Biochemist: The target is a NadR/Ttd14 AAA domain-containing protein from Sphingomonadales.

Its sequence is: MAQGGADVKRICLHGPESTGKSTLGALLAADLECEVVPEYGRTYCAAHGTDIGTNELIHIAQTQDAMNRAAAERAAEVGAGFVLFDTDPLITAVWADMMFGTMQGYCRDAYFDSFTDFADLYLLLDIDLPFVDDGLRVYAQPAERQRFFDLCAAELDRRSVRYVRIQGLGEARFAAAKAAILESE

The starting minibinder is: SEREIVRELIGSFREVAALYRERGLSPELEDLLERMEVEVDAGSISRSRAFQLLDEFLEAAARQ

A model of the two together, with the target as the first chain:
């Protein structure tokens, strides 16, 4: 009888901060009875501010990757069917492109492209709901939100990962996300 | 579980409400929020209503 960590489905929430991402992650985790790894970048910026460079983004990405790997291992140890990540290094690469991509001489650090331990499914969270400003968010303007979302989608396409675009509000959004997770099994 | 989902939704509503209060609310939005908080504090909120609270508040806030 086969048991173990090879059966844990890793689901990553991917998208702009203003999309209700953390709330959706918590709801899905409660419903699926699994762990959700919080977004380290939010914690980092709450403690250190948002004026950060490439080295700080790499640190954030590496820390998130380590947290996600540890959670996947815990899920395997207890026989959980799922583990959820509130982002992974793919979103941090998008942050770097957004913040620095128009600067003369910008070249994406090789670290970001070296990350290949992709989740089994990405939930691309659309910006079709009202913006929630918590004082830590940048890119609040509609055009900036759209540009960041477009970069998020482009990164998933560029890396050829499996993803589903999640739209809607409230319960419909939750239901769509849950359906995407269950269908991908 | 259903109870955990409602708890998470109420928690999210309270967190967002606190953020908006720190930034200032119109009198209309403050009145709406106070009525929603009375409703939440009374207990027995359904899952469907818990999902509606945050969306209704945010829609009202966006109209300001």
């Amino acid at each position: 009888m086969a048991q173990g960590g090879a059966d844990v489905k890793r689901i990553c929430l991917h998208g702009p901060e203003s999309t209700g991402k953390s709330t959706l992650g918590a709801l899905l985790a409660a419903d699926l009875e699994c762990e959700v790894v919080p977004e380290y970048g939010r914690t980092y910026c709450a403690a250190h501010g948002t004026d950060i460079g490439t080295n700080e983004l790499i640190h954030i990405a590496q820390t998130q990757d380590a947290m996600n790997r540890a959670a996947a291992e815990r899920a395997a140890e207890v026989g959980a069917g799922f583990v959820l990540f509130d982002t992974d290094p793919l979103i941090t690469a998008v942050w770097a492109d957004m913040m620095f991509g128009t600067m003369q001489g910008y070249c994406r650090d090789a670290y970001f492209d070296s990350f290949t331990d992709f989740a089994d499914l990405y939930l691309l969270l659309d910006i079709d709901l009202p913006f929630v400003d918590d004082g830590l968010r940048v890119y609040a303007q509609p055009a900036e939100r759209q540009r960041f979302f477009d970069l998020c989608a482009a990164e998933l396409d560029r890396r050829s990962v499996r993803y589903v675009r999640i739209q809607g509000l409230g319960e419909a959004r939750f239901a769509a996300a849950k359906a995407a997770i269950l269908e991908s099994e | 579980s259903e109870r955990e989902i409602v708890r998470e939704l109420i928690g999210s509503f309270r967190e967002v409400a606190a953020l908006y209060r720190e930034r200032g609310l119109s009198p209309e939005l403050e009145d709406l929020l106070e009525r929603m908080e009375v409703e939440v504090d009374a207990g027995s909120i359904s899952r469907s209503r818990a999902f509606q609270l945050l969306d209704e508040f945010l829609e009202a806030a966006a109209r300001q």

Structural biologist: All the structures and binding outcomes here are computed, and none has been measured.

Biochemist: What happens to binding when the binder carries methionine in place of Asp55?

Structural biologist: It is predicted to deteriorate sharply, so the starting design remains the incumbent, the best so far. Asp55, on the binder's third helix, hydrogen-bonds to the backbone of target Gly170. Methionine is a poor substitute for that polar group, which may be why the variant has no reliable placement on the target.

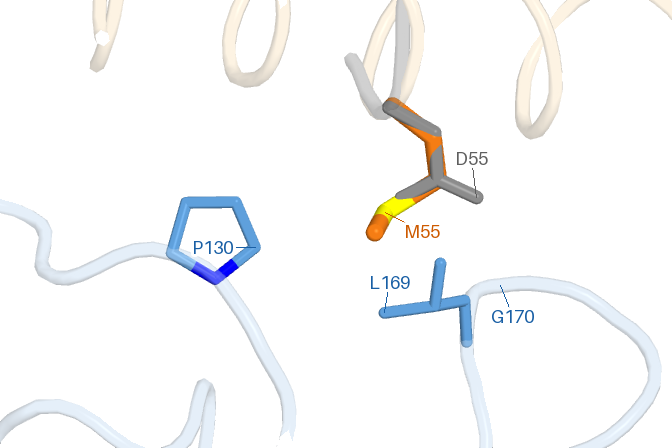
Methionine (orange) in place of Asp55 (gray), overlaid on the incumbent's pose, with target Pro130, Leu169 and Gly170 in blue. These views use one predicted model apiece and draw its polar contacts as dashes; the text follows the consensus of the predictions, so the two can differ.

Biochemist: Where does the variant with asparagine in place of Ile5 land relative to the incumbent?

Structural biologist: Far below it in the predictions. Ile5, on the first helix, rests against target Leu27 and Asp31. With asparagine, no convincing complex emerges. A polar amide probably covers the target's leucine less well than a branched hydrocarbon does.

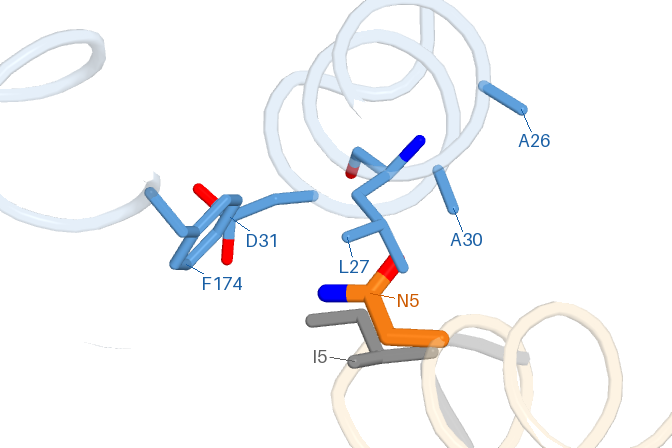
Asparagine in place of Ile5, overlaid on the incumbent's pose, with target Leu27, Asp31 and Phe174.

Biochemist: If the binder carried arginine in place of Glu4, would binding get stronger?

Structural biologist: Yes, it is expected to, and this variant becomes the incumbent. Glu4, on the first helix, only grazes target Ala30, whereas arginine reaches target Glu33 and forms a salt bridge. Offering a positive charge to that acidic loop residue plausibly explains the gain. Binder Ile5 also picks up target Phe174 and binder Tyr20 meets target Asp133, while binder Ser1 loses its backbone hydrogen bond to Ala30.

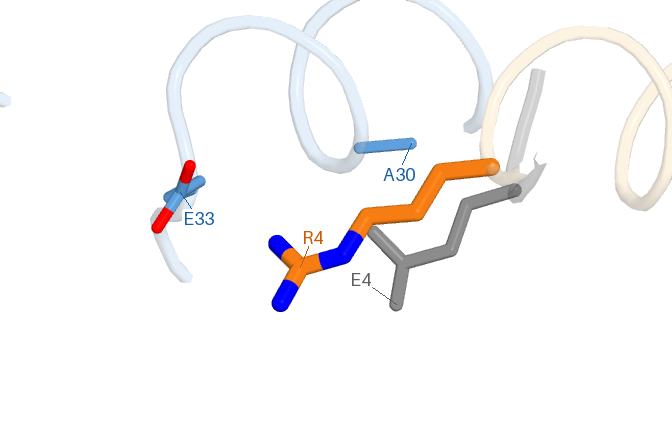
Arginine in place of Glu4, with target Ala30 and Glu33.

Biochemist: Is phenylalanine in place of Arg23 better, worse or the same?

Structural biologist: Much worse, by prediction. From the first helix, Arg23 forms a salt bridge with target Asp133 and a hydrogen bond to the backbone of target Gly135, although it also lies against the target's like-charged Arg137. Phenylalanine can supply neither bond, which likely outweighs any relief from repulsion. The variant's position on the target is uncertain.

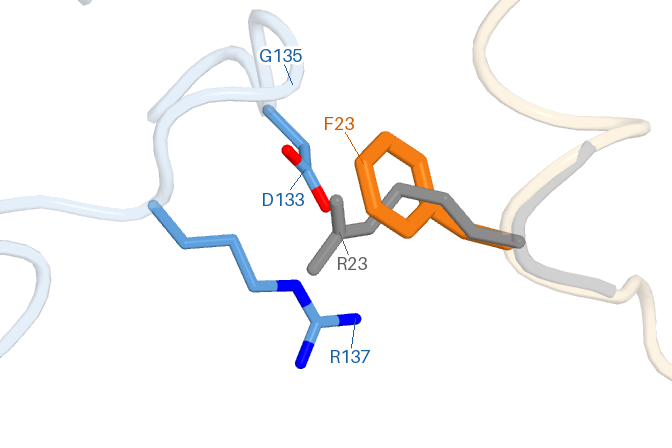
Phenylalanine in place of Arg23, overlaid on the incumbent's pose, with target Asp133, Gly135 and Arg137.

Biochemist: What happens with glutamate in place of Ser48?

Structural biologist: Predicted binding deteriorates. Either side chain at this third-helix position only brushes target Glu171, so no lost contact accounts for it. Repulsion between the two glutamates is a reasonable guess.

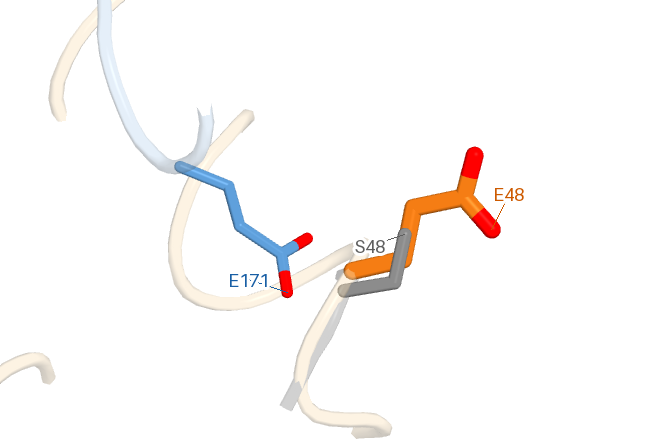
Glutamate in place of Ser48, with target Glu171.

Biochemist: Where does phenylalanine in place of Leu9 land?

Structural biologist: Far below the incumbent, as computed. Leu9 sits on the first helix against target Leu27, and the variant cannot be placed with confidence. Both side chains are hydrophobic, so I suspect the larger, rigid ring does not fit the space.

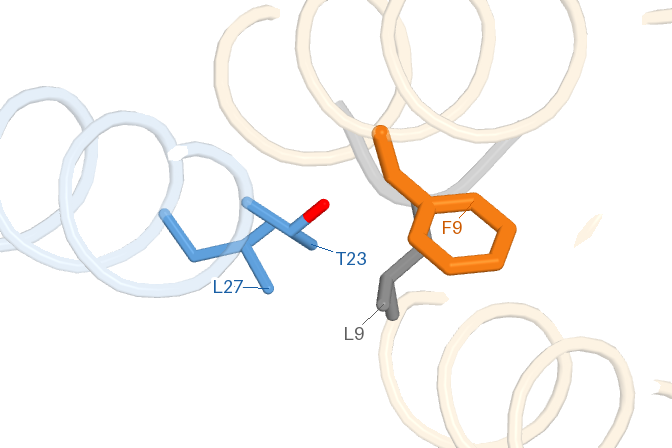
Phenylalanine in place of Leu9, with target Thr23 and Leu27.

Biochemist: Now that the binder has Arg4, would asparagine in place of Ile5 strengthen binding?

Structural biologist: No, modelled binding again weakens greatly, with no dependable bound arrangement. In this incumbent Ile5 touches target Phe174 as well as Leu27 and Asp31. The nearby arginine apparently cannot make up for a polar group on that largely hydrophobic patch.

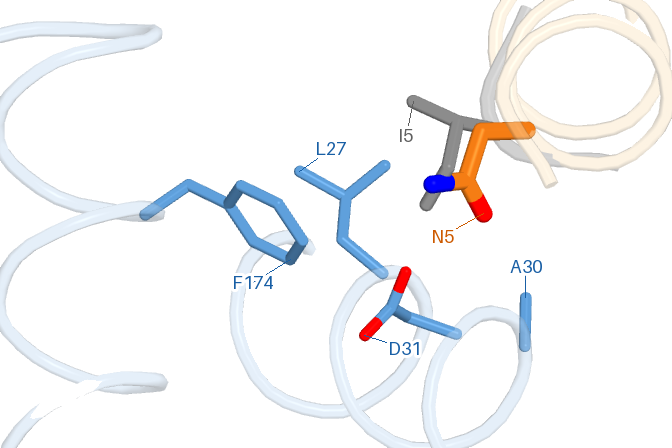
Asparagine in place of Ile5, overlaid on the incumbent's pose, with target Leu27, Ala30, Asp31 and Phe174.

Biochemist: Is glutamate in place of Arg4, together with glycine in place of Glu22, better, worse or the same?

Structural biologist: Far worse in the predictions, which leave the complex unresolved. Restoring glutamate removes the salt bridge to target Glu33. Binder Glu22 has no lasting contact with the target, but flexible glycine could loosen the first helix right beside Arg23. The share of each change is unclear.

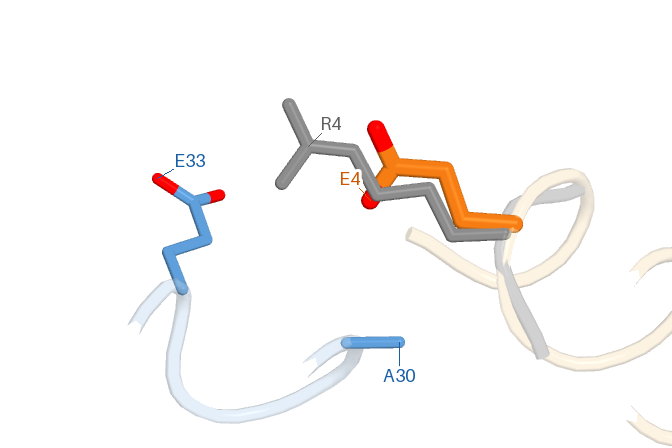
Glutamate in place of Arg4, with target Ala30 and Glu33.

Biochemist: What happens to binding with glutamine in place of Arg47?

Structural biologist: It is predicted to stay about level, so the incumbent keeps Arg47. The salt bridge from this third-helix position to target Glu171 gives way to a hydrogen bond, and binder Ser48 gains one to the same glutamate. Neutral donors seem able to stand in for the charge here.

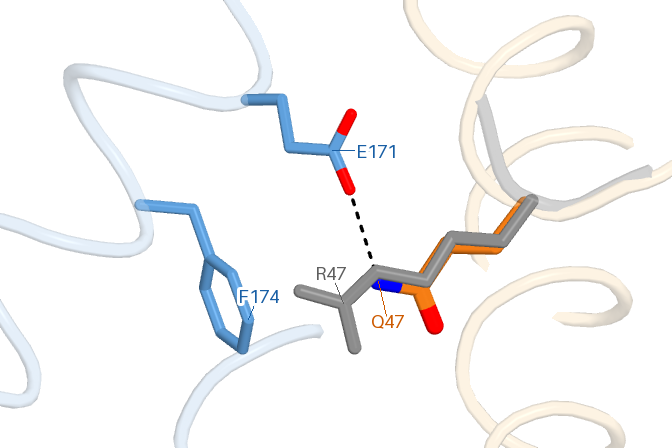
Glutamine in place of Arg47, with target Glu171 and Phe174.

Biochemist: Where does a variant land with tryptophan in place of Arg23 and tyrosine in place of Leu58?

Structural biologist: Far below the incumbent in computed binding, and without a trustworthy fit. Tryptophan cannot replace the charge pairing with target Asp133. Leu58, on the third helix, leans on target Val132, where tyrosine may be too bulky. The phenylalanine variant at position 23 suggests that losing arginine could be enough, so the tyrosine cannot be judged separately.

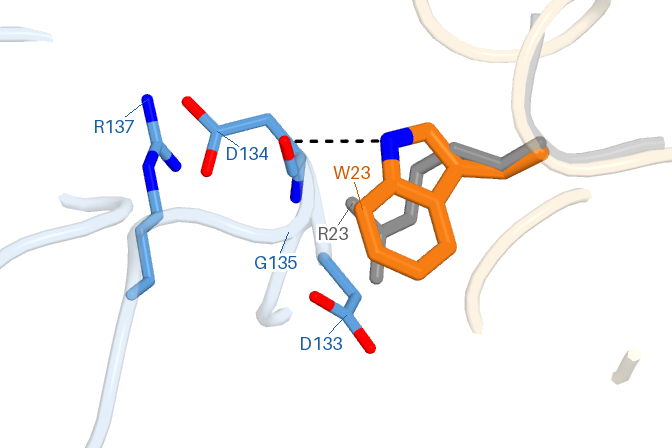
Tryptophan in place of Arg23, with target Asp133, Asp134, Gly135 and Arg137.

Biochemist: Would binding get stronger with aspartate in place of Arg23 and glutamine in place of Arg47?

Structural biologist: No, it is expected to weaken severely, and no clear binding mode appears. The salt bridges to target Asp133 and Glu171 are both given up. Since the glutamine alone is about neutral, suspicion falls on the aspartate, which would bring a short, negative side chain toward Asp133.

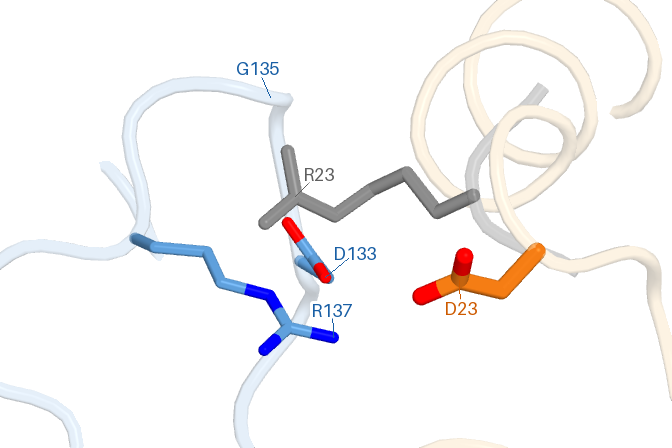
Aspartate in place of Arg23, overlaid on the incumbent's pose, with target Asp133, Gly135 and Arg137.

Biochemist: Is asparagine in place of Ser48, with valine in place of Leu54, better, worse or the same?

Structural biologist: Much worse, as modelled. Asparagine skims target Glu171 just as serine does, while valine, also on the third helix, loses leucine's faint touch on target Thr23. Farther away, binder Tyr20 leaves target Asp133, and binder Arg23 trades its salt bridge with Asp133 for a hydrogen bond to that residue's backbone, its charge no longer close to target Arg137. Valine is shorter and less suited to helices, so it might shift the binder's packing, but neither change is isolated.

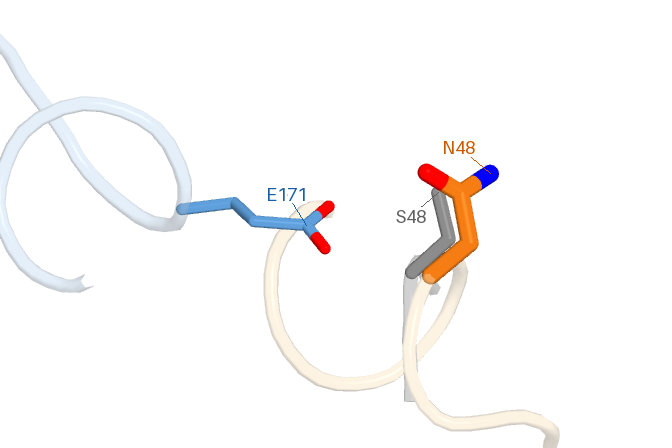
Asparagine in place of Ser48, with target Glu171.

Biochemist: What happens when the binder carries methionine in place of Phe51?

Structural biologist: Predicted binding falls steeply. From the third helix, Phe51 nestles among target Leu27, Gly170, Glu171 and Phe174, linking separate stretches of the target chain. The variant finds no credible seat. Methionine is hydrophobic too, but probably lacks the broad, flat surface this site favors.

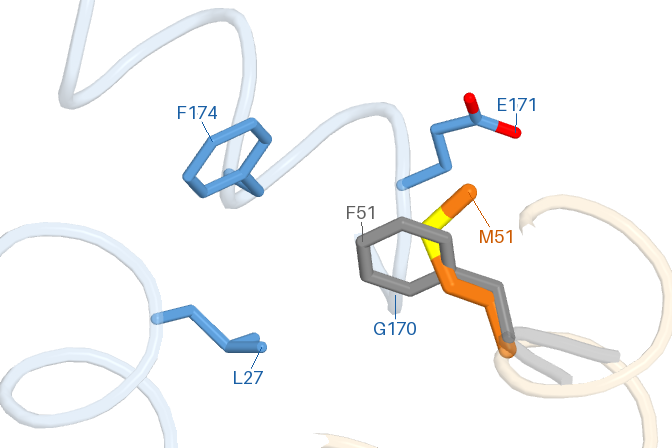
Methionine in place of Phe51, overlaid on the incumbent's pose, with target Leu27, Gly170, Glu171 and Phe174.

Biochemist: Where does asparagine in place of Arg4 land?

Structural biologist: Below the incumbent, by prediction. The salt bridge to target Glu33 disappears, leaving only a glancing contact with target Ala30. That supports the idea that arginine helps through its reach and positive charge, beyond simply removing an acid.

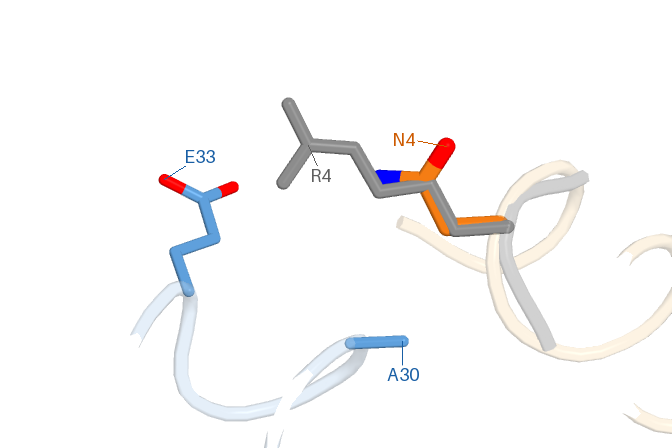
Asparagine in place of Arg4, with target Ala30 and Glu33.

Biochemist: With alanine in place of Arg4 and tyrosine in place of Phe51, would binding get stronger?

Structural biologist: No, computed binding is far weaker, and the bound geometry is in doubt. Alanine cannot pair with target Glu33. Tyrosine keeps the ring but adds a hydroxyl that may be awkward to bury near target Leu27 and Phe174. Either change, or both, could be responsible.

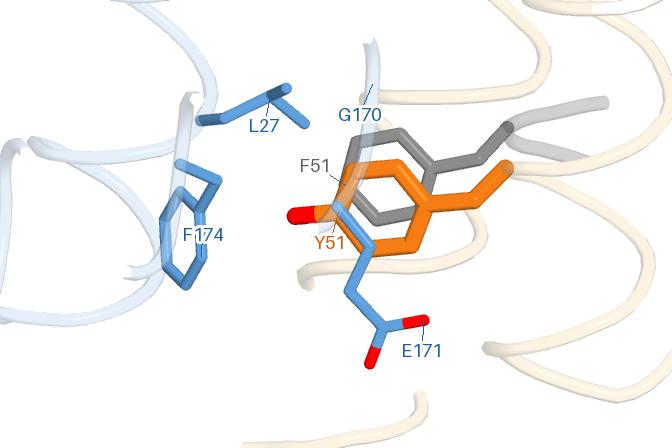
Tyrosine in place of Phe51, with target Leu27, Gly170, Glu171 and Phe174.

Biochemist: Is valine in place of Glu8, with leucine in place of Met36, better, worse or the same?

Structural biologist: Better in the predictions, so both changes join Arg4 in a new incumbent. Glu8, on the first helix, lies against target Ala26. Valine keeps that contact and adds target Leu27, and binder Tyr20 now meets target Val132. Position 36, on the second helix, makes no consistent target contact with either side chain. Fuller hydrophobic cover of Leu27 is an appealing explanation, but the leucine could contribute through the binder's own fold.

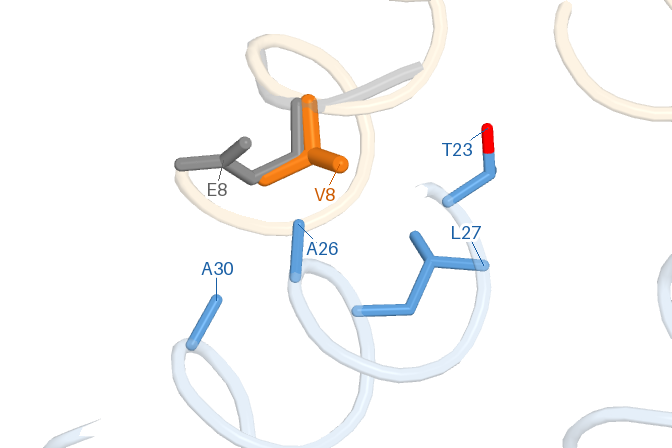
Valine in place of Glu8, with target Thr23, Ala26, Leu27 and Ala30.

Biochemist: What happens to binding with glutamine in place of Ser12?

Structural biologist: It is predicted to deteriorate, and serine stays. Both side chains at this first-helix position touch target Thr23 and hydrogen-bond to it, and binder Arg4 even gains a contact with target Ala30. The contacts do not explain the decline, though a longer, flexible side chain may cost more to hold in place.

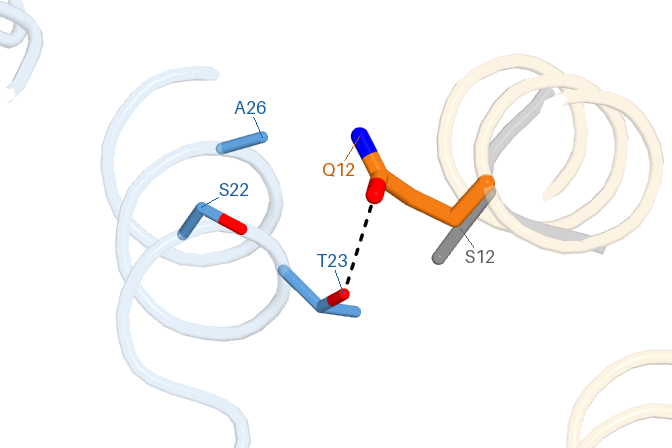
Glutamine in place of Ser12, with target Ser22, Thr23 and Ala26.

Biochemist: Which design ranks highest overall?

Structural biologist: The one with arginine in place of Glu4, valine in place of Glu8 and leucine in place of Met36. Its predicted binding is far better than the starting design's, and its interface is modelled with confidence.

Its sequence is: SERRIVRVLIGSFREVAALYRERGLSPELEDLLERLEVEVDAGSISRSRAFQLLDEFLEAAARQ

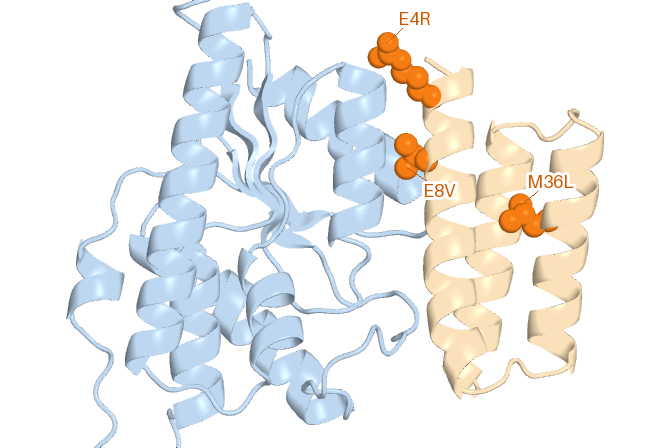
The whole final complex, with the target in pale blue, the binder in pale orange and the side chains that differ from the start as orange spheres.

Biochemist: What does this target want from a binder?

Structural biologist: The predictions favor a closely fitted hydrophobic cluster around target Leu27 and Phe174, made of binder Ile5, Val8, Leu9 and Phe51. Shape seems to matter as well as greasiness, since phenylalanine at 9 and methionine at 51 fare very poorly, as does polar asparagine at 5. Beside the cluster, binder Ser12 is preferred to glutamine for hydrogen bonding to target Thr23.

Along the target loop from Pro130 to Gly135, they favor binder Arg23 paired with target Asp133, supported by packing from binder Leu19, Tyr20, Leu58 and Ala62. Target Glu171 accepts either arginine or glutamine from binder position 47. Arginine is preferred at binder position 4, and aspartate over methionine at 55, although neither is among the final model's main contacts, so those explanations are less secure.

The predictions argue against acids at binder positions 4 and 48, near the target's glutamates, and against giving up Arg23 for an aromatic or acidic side chain. Glycine at 22, asparagine at 48, tyrosine at 51 or 58 and valine at 54 appear only in poorly ranked pairs of changes, so they call for caution but are not individually ruled out.